The target is a glyoxalase-like domain protein from Actinomycetes. Its binding site combines several strands with neighboring loops and presents a mix of aromatic, aliphatic and charged side chains. The binder is an antibody Fv.

Target sequence: MTTTAAITLGAFNMEAEHPTVLAAFWAEFLGSTPNGAGGNVYLEPGPGGFGMFITPASGPRPDRQGAHLDLTVAWGTRTAEVARAVALGATHRWDVLDEVPWVQWSTLADPEGNLFCIAEHPPKA

Starting design: VH: QVQLVQSGAEVKKPGASVKVSCKASGYTFLDHAINWMRQAPGQGLEWMGWIFVFNRWIKYADKFQGRVTFTLDTSISTAYMELSRLRSDDTAVYYCARLTVKPNLGTYWGQGTLVTVSS VL: DVVMTQSPLSLPVTLGQPASISCRSSQSLLQSDGKIFLHWYLQKPGQSPQLLIYKVSNRASGVPDRFSGSGSGTDFTLKISRVEAEDVGVYYCMQASHEPSTFGQGTKLEIK

In silico complex, binder last:
Amino acid sequence: MTTTAAITLGAFNMEAEHPTVLAAFWAEFLGSTPNGAGGNVYLEPGPGGFGMFITPASGPRPDRQGAHLDLTVAWGTRTAEVARAVALGATHRWDVLDEVPWVQWSTLADPEGNLFCIAEHPPKA
Amino acid sequence: QVQLVQSGAEVKKPGASVKVSCKASGYTFLDHAINWMRQAPGQGLEWMGWIFVFNRWIKYADKFQGRVTFTLDTSISTAYMELSRLRSDDTAVYYCARLTVKPNLGTYWGQGTLVTVSS
Amino acid sequence: DVVMTQSPLSLPVTLGQPASISCRSSQSLLQSDGKIFLHWYLQKPGQSPQLLIYKVSNRASGVPDRFSGSGSGTDFTLKISRVEAEDVGVYYCMQASHEPSTFGQGTKLEIK
Repeated sequence: MTTTAAITLGAFNMEAEHPTVLAAFWAEFLGSTPNGAGGNVYLEPGPGGFGMFITPASGPRPDRQGAHLDLTVAWGTRTAEVARAVALGATHRWDVLDEVPWVQWSTLADPEGNLFCIAEHPPKA
Repeated sequence: QVQLVQSGAEVKKPGASVKVSCKASGYTFLDHAINWMRQAPGQGLEWMGWIFVFNRWIKYADKFQGRVTFTLDTSISTAYMELSRLRSDDTAVYYCARLTVKPNLGTYWGQGTLVTVSS
Repeated sequence: DVVMTQSPLSLPVTLGQPASISCRSSQSLLQSDGKIFLHWYLQKPGQSPQLLIYKVSNRASGVPDRFSGSGSGTDFTLKISRVEAEDVGVYYCMQASHEPSTFGQGTKLEIK
């Protein structure tokens, strides 16, 4: 029995060199509504159920990215979602296919080089 | 040219630990999993597990769970396998490998590291 | 664990003649999406294993067309249409359809 309080992911926070530009990508890709003030952008939750805060970077980009979004799409739709992300300004980096049988994914960079994954899971037998 | 270069042979006593390194070059280290295998003298190959470098997703074969640890140093494109509480039946050649099976990407195995466990 | 059983374990062959190696799994390797993660490796004397065939029948880059793979379900075959001296070594089948990934015992191909 899980006794965890009703904790949900409210927002994922990102620093950006150009918050308005980066937020435009994520808003369109996630179906979110951007709101901005003072150089910050908040993306209201879209169909995925979480928002984003995108704020001006306070320094140079770290050498290693320590967190990334791992986005799940319906089985069979990964390639189309990758193409849509690329059309919106992402860069495809690599695919991990046929290495394990229960998941496959693509890794992309957003317009500022932040890596994220689009994963799909085969139906269980 | 893709290469996986492993650390040199080790002689260990029972109960000790060994850490084998695997330095990757010629490809983007983050793009692929590293698998670890071993081959006891005169025996076949045995899969020990894998680590996906970017997301640090690790799977250990049940036989080694609790004794094996996979780690990475991405700054030098190096994977590590540490096996603890060594026994004489851990004597084997240990391999790291990139086991990608895509048509345009080959598989590549390290040269192997002999670990001998004897009193 | 899925047991992979190869036969024969020793395969002496005359140069230029065909060779055939069988690999049988203790469970079906067919996945829900129709894929079968059954691969063949060659370990030449003194070398690390190298991929020959992936996903039953696909030749890896640089592998001559005299090598072919076939099979389904639990029964798989590697064929060499004409054995050459460079084909000497130990051949392994491997399944990655089920965790843990497992190898066959190996088939040692020798020129007689």

All structures and binding effects here are computed predictions for the interface, not measurements. Binder residues are marked HC (heavy chain) or LC (light chain), and numbering runs sequentially along each chain rather than following an antibody scheme.

## Variant 1: HC W50→F and HC W57→L

The predicted consequence of HC W50→F with HC W57→L is preserved binding. Both sit in CDR-H2, where HC W57 lies against target V100, W102, V103 and W105. Leucine keeps no stable contact there, but HC F50 retains target V100 and adds W102, which HC K59 now reaches too. These gains may offset the missing ring. Neither change is carried forward.

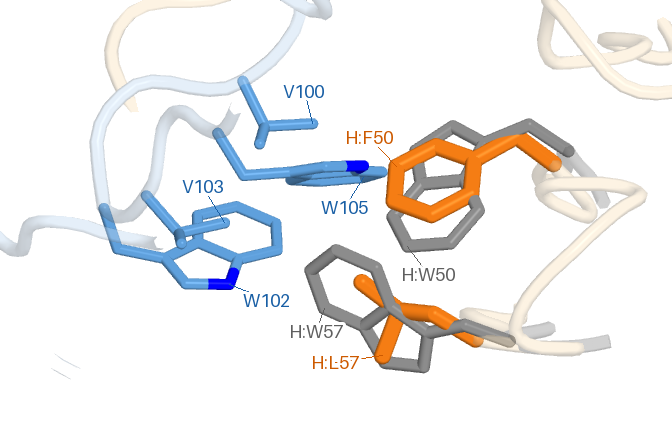
HC W57→L and HC W50→F beside target V100, W102, V103 and W105, with old side chains gray, new ones orange and target residues blue. Only one of the repeated predictions is pictured each time, with dashes for its possible hydrogen bonds; some don't hold up in repeat predictions, and the text doesn't count them.

## Variant 2: HC R56→E

When HC R56→E is introduced into the starting design, predicted binding declines. This CDR-H2 arginine sits near target R64, so reversing its charge might be expected to relieve repulsion. However, the variant cannot be placed reliably on the target, which leaves the loss unexplained. The arginine stays.

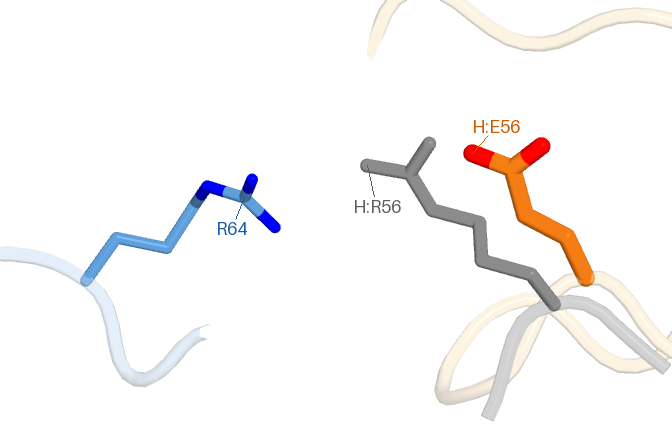
HC R56→E beside target R64.

## Variant 3: HC W57→A

Modelling places HC W57→A below the starting design. Alanine's methyl group cannot cover the patch that tryptophan spans across target V100, W102, V103 and W105. Lost hydrophobic packing is the likely cause, although the bound arrangement is too uncertain to confirm it. The change is dropped.

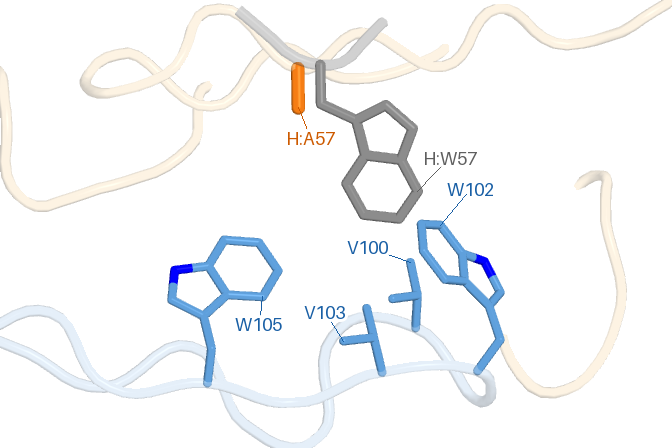
HC W57→A with target V100, W102, V103 and W105.

## Variant 4: HC D31→E and LC Q31→N

Together, HC D31→E and LC Q31→N are predicted to strengthen binding. In CDR-H1, the longer glutamate rests on target W94 just as aspartate does. In CDR-L1, the shorter asparagine only grazes target P101, where glutamine packs against it, and LC E99 loses its packing on target W102. These contacts do not explain the gain, and neither change can take the credit alone. Both are kept in the best design so far.

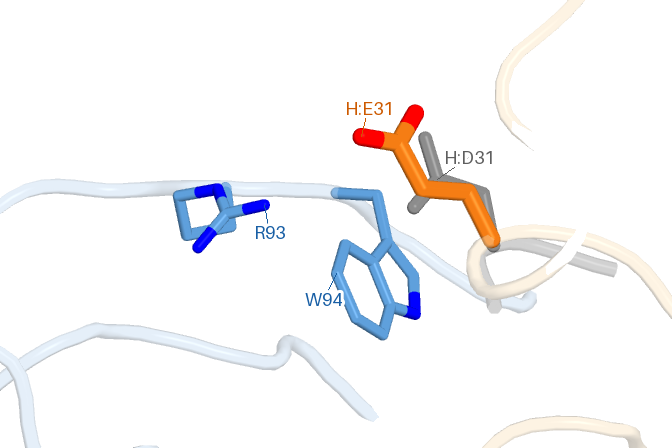
HC D31→E with target R93 and W94.

## Variant 5: HC K102→R

Under HC K102→R, predicted affinity moves upward. Both residues at this CDR-H3 position hydrogen-bond to the backbone of target D95 and lie against target L97, while lysine also packs on D95. Arginine's flat, spread-out charge may suit this acidic stretch better, but no added contact in this model accounts for the gain. The change is carried forward.

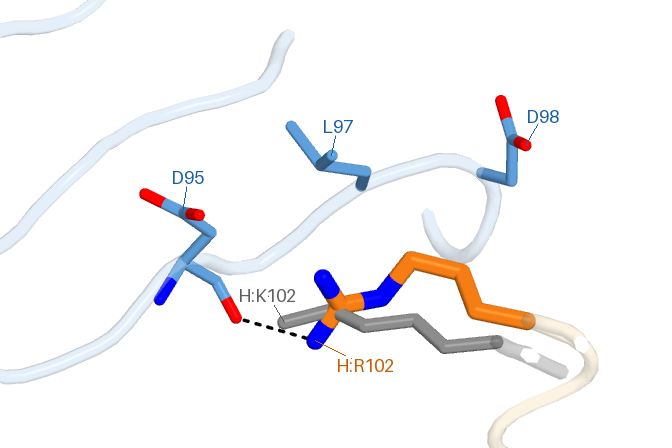
HC K102→R beside target D95, L97 and D98.

## Variant 6: HC E31→D and LC E99→K

The computed effect of HC E31→D with LC E99→K is strongly unfavorable. HC D31 still rests on target W94, and the CDR-L3 lysine packs against target W102, which glutamate hardly reaches. Elsewhere, LC K35 loses its packing on target D98 and its hydrogen bond to target Q104. That disturbance may contribute, but the effects of the two changes cannot be separated. Both are dropped.

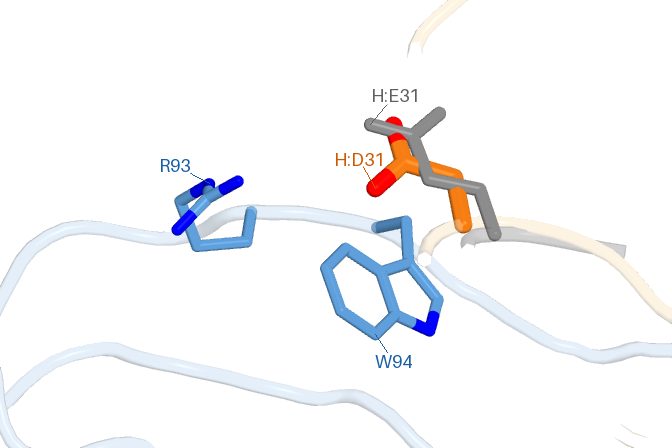
HC E31→D with target R93 and W94.

## Variant 7: LC F37→W

LC F37→W results in about the same predicted binding. In CDR-L1, phenylalanine covers target D98 and P101, and the larger ring adds target E99 and V100. HC H32 and HC F52 also gain contacts with target E99, and HC F54 with target T107. Meanwhile, HC W57 comes away from target V100, W102 and W105, so the variant seems to trade one set of contacts for another. Phenylalanine stays.

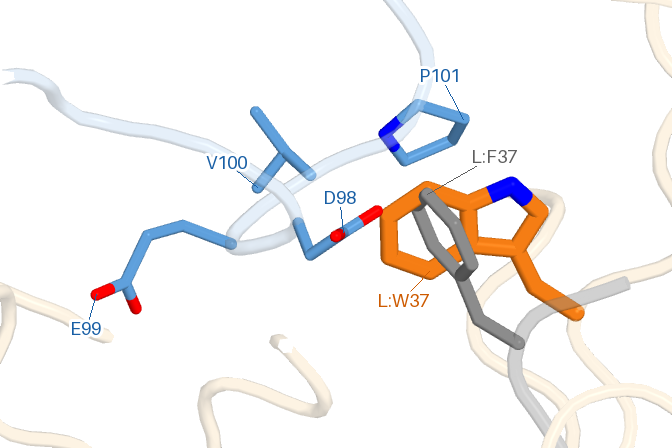
LC F37→W with target D98, E99, V100 and P101.

## Variant 8: LC E99→Y

When LC E99→Y enters the best design so far, predicted binding improves. Glutamate only brushes target W102, whereas tyrosine settles against both target P101 and W102. Proline and tryptophan offer ring faces that pair well with an aromatic side chain, which probably explains the gain. Removing a negative charge near an acidic loop may also help. The tyrosine is kept.

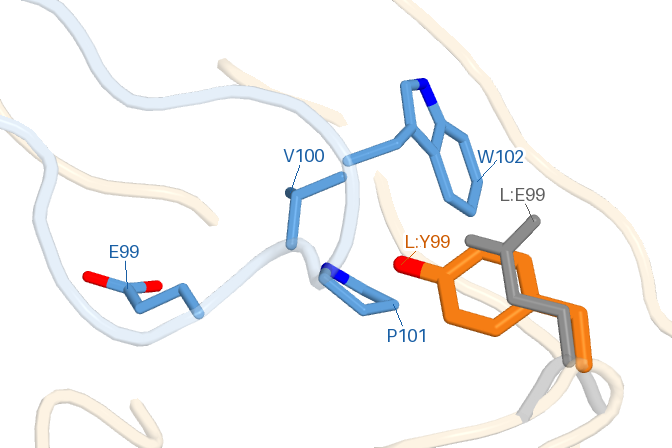
LC E99→Y beside target E99, V100, P101 and W102.

## Variant 9: HC F54→V and HC R102→T

The prediction puts HC F54→V with HC R102→T far below the best design so far. In that design, HC F54 in CDR-H2 nestles among target H68, W94, L115 and C117. HC R102 lies along target D95 and L97, and now forms a salt bridge with D95. Valine has less reach and threonine has no charge, so either could be costly. The variant has no dependable bound structure to show what is lost, and neither change is kept.

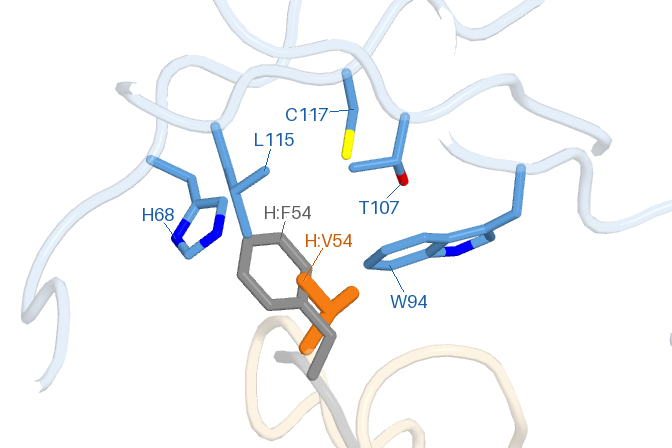
HC F54→V with target H68, W94, T107, L115 and C117.

## Variant 10: LC K35→N

LC K35→N is predicted to weaken binding. This CDR-L1 lysine lies against target D98 and forms a salt bridge with it, while the short, neutral asparagine scarcely reaches it. A new salt bridge between HC E31 and target R93 apparently fails to make up the difference. Lysine is retained.

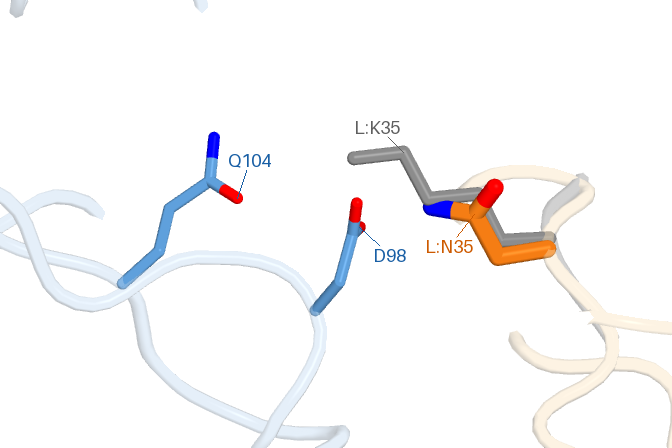
LC K35→N with target D98 and Q104.

## Variant 11: LC K55→S

Under LC K55→S, predicted affinity moves sharply downward. From CDR-L2, this lysine supplies another salt bridge to target D98, along with packing. Serine makes no lasting target contact, and LC D33 also slips off target P122. Taken with variant 10, this suggests that target D98 is best served by both lysines together. The change is dropped.

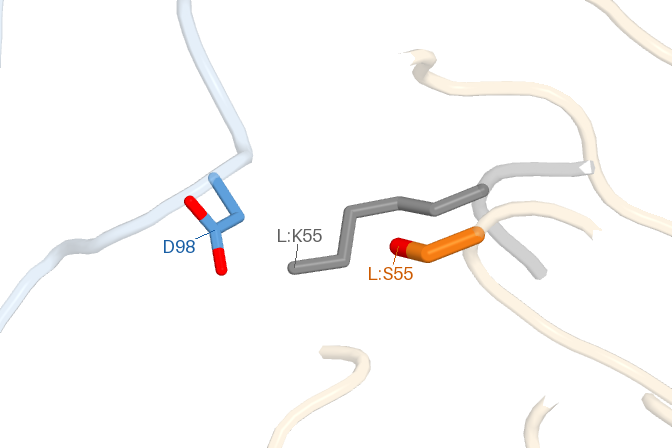
LC K55→S beside target D98.

## Variant 12: LC S97→P

For LC S97→P, the expected effect on binding is unfavorable. Both residues at this CDR-L3 position only skim target P101. The variant even gains packing between HC W50 and target V100, plus a hydrogen bond from LC N31 to the backbone of target P101, so the contacts do not explain the decline. Proline's restricted backbone might strain the loop. Serine stays.

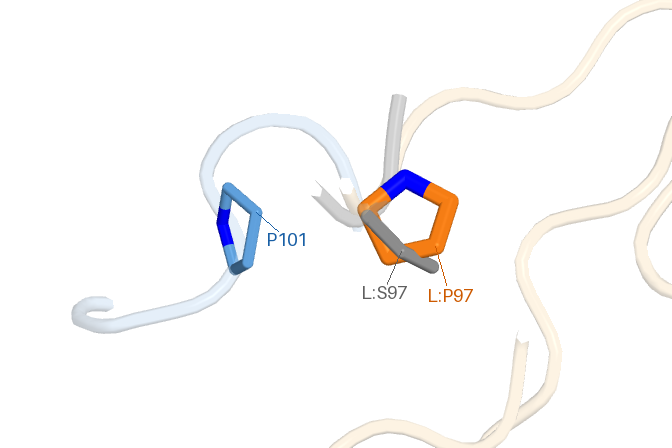
LC S97→P beside target P101.

## Variant 13: HC T100→L

The modelled consequence of HC T100→L is much weaker binding. This CDR-H3 threonine hydrogen-bonds to target E99, whereas leucine has no hydroxyl and finds no stable partner. LC K35 also loses its packing on target D98, although HC W50 picks up target V100. A bulkier, nonpolar side chain is probably a poor neighbor for the carboxylate of target E99. Threonine is retained.

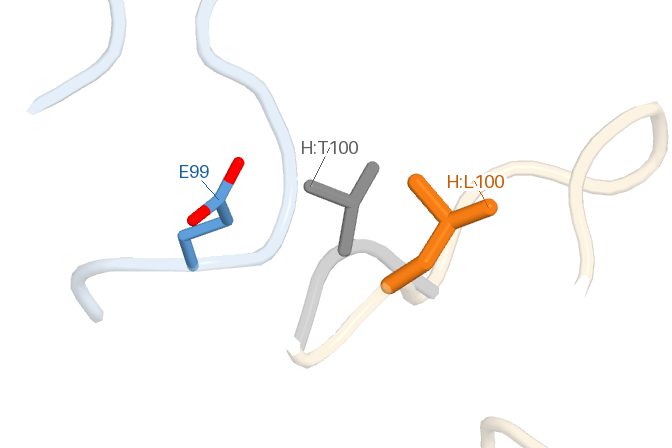
HC T100→L beside target E99.

## Variant 14: LC K35→H and LC Y99→F

When LC K35→H and LC Y99→F are introduced together, predicted binding declines steeply. Histidine, shorter than lysine and mostly uncharged, loses the salt bridge to target D98 and makes only marginal contact. Phenylalanine keeps target W102 but not P101. HC R102 also loses its salt bridge to target D95, while HC K59 gains packing on target W102. Variant 10 makes the missing lysine a plausible contributor, but the value of the tyrosine hydroxyl is not isolated. Neither change is kept.

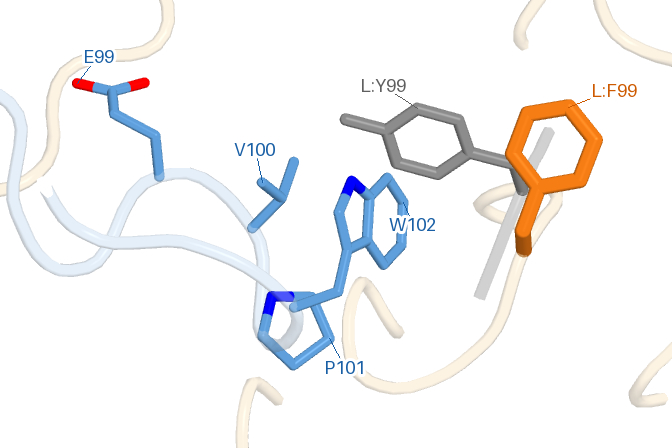
LC Y99→F with target E99, V100, P101 and W102.

## Variant 15: HC W57→I

Modelling ranks HC W57→I below the best design so far. Isoleucine is hydrophobic, yet it holds none of tryptophan's contacts with target V100, W102, V103 and W105, so size and flat shape appear to matter. Leucine loses the same contacts without a net cost in variant 1, but it comes with HC W50→F and new packing nearby. No such compensation appears here, and tryptophan stays.

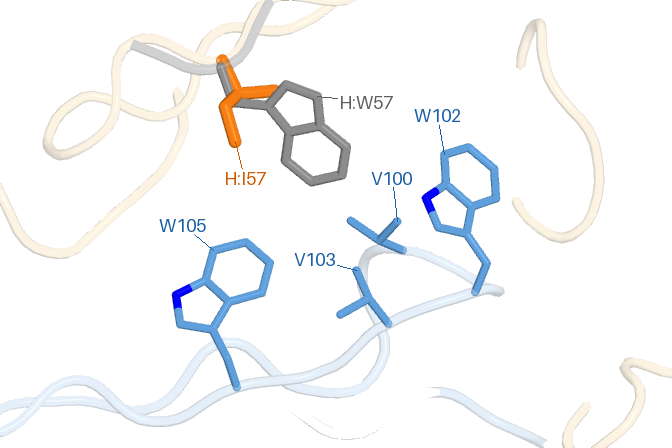
HC W57→I with target V100, W102, V103 and W105.

## Variant 16: LC F37→I

LC F37→I is predicted to leave binding about unchanged. Isoleucine keeps the contact with target D98 and gives up P101. HC E31 gains a salt bridge to target R93, and HC W50 meets target V100 and W102. Against that, HC R102 loses its salt bridge to target D95 and its packing on L97, and LC D33 leaves target P122. The shifts seem to balance, and the change is not carried forward.

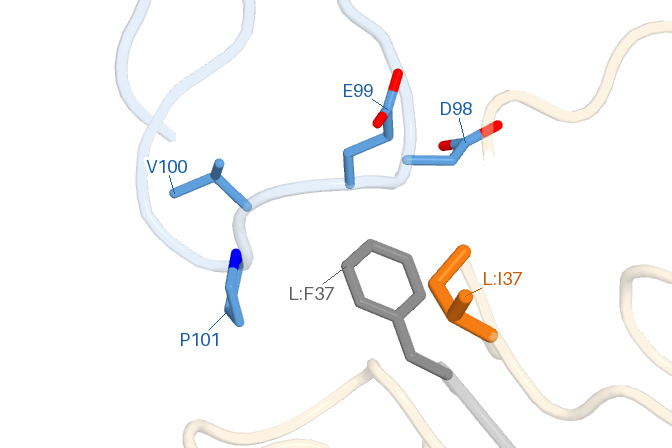
LC F37→I with target D98, E99, V100 and P101.

## What the predictions favor

The best design overall is variant 8, which carries HC D31→E, HC K102→R, LC Q31→N and LC E99→Y. It is predicted to bind far better than the starting design, with moderate confidence in the modelled interface.

Final design: VH: QVQLVQSGAEVKKPGASVKVSCKASGYTFLEHAINWMRQAPGQGLEWMGWIFVFNRWIKYADKFQGRVTFTLDTSISTAYMELSRLRSDDTAVYYCARLTVRPNLGTYWGQGTLVTVSS VL: DVVMTQSPLSLPVTLGQPASISCRSSQSLLNSDGKIFLHWYLQKPGQSPQLLIYKVSNRASGVPDRFSGSGSGTDFTLKISRVEAEDVGVYYCMQASHYPSTFGQGTKLEIK

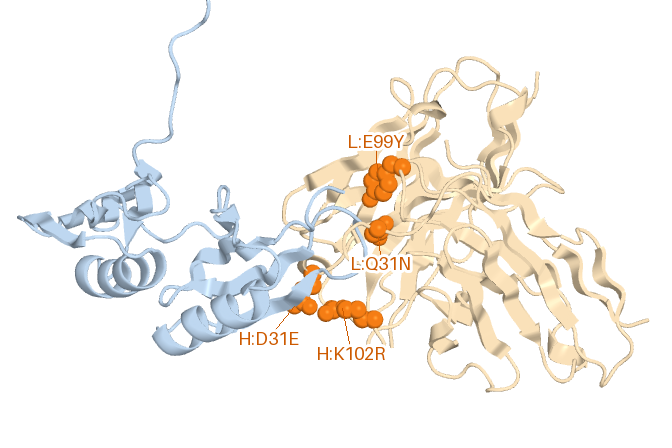
The whole final complex, with the target pale blue, the binder pale orange and side chains that differ from the start as orange spheres.

Along the target's acidic stretch, the predictions favor long, positive side chains: lysines at LC 35 and LC 55 for target D98, and arginine at HC 102 beside target D95. They also favor a small hydrogen-bond donor, threonine, at HC 100 for target E99.

On the target's nonpolar surfaces, they favor aromatic rings: tyrosine at LC 99 against target P101 and W102, and tryptophan at HC 57 across target V100, W102, V103 and W105. HC F52 and HC F54 extend that packing onto the strands, though neither is tested alone. HC E31 and LC N31 are supported as a pair, while LC 37 accepts phenylalanine, tryptophan or isoleucine about equally.

The predictions argue against replacing either lysine with a shorter, neutral residue, putting leucine at HC 100 or proline at LC 97, and shrinking HC W57 on its own. They also disfavor glutamate at HC 56, even though the nearby target R64 makes that charge reversal look attractive.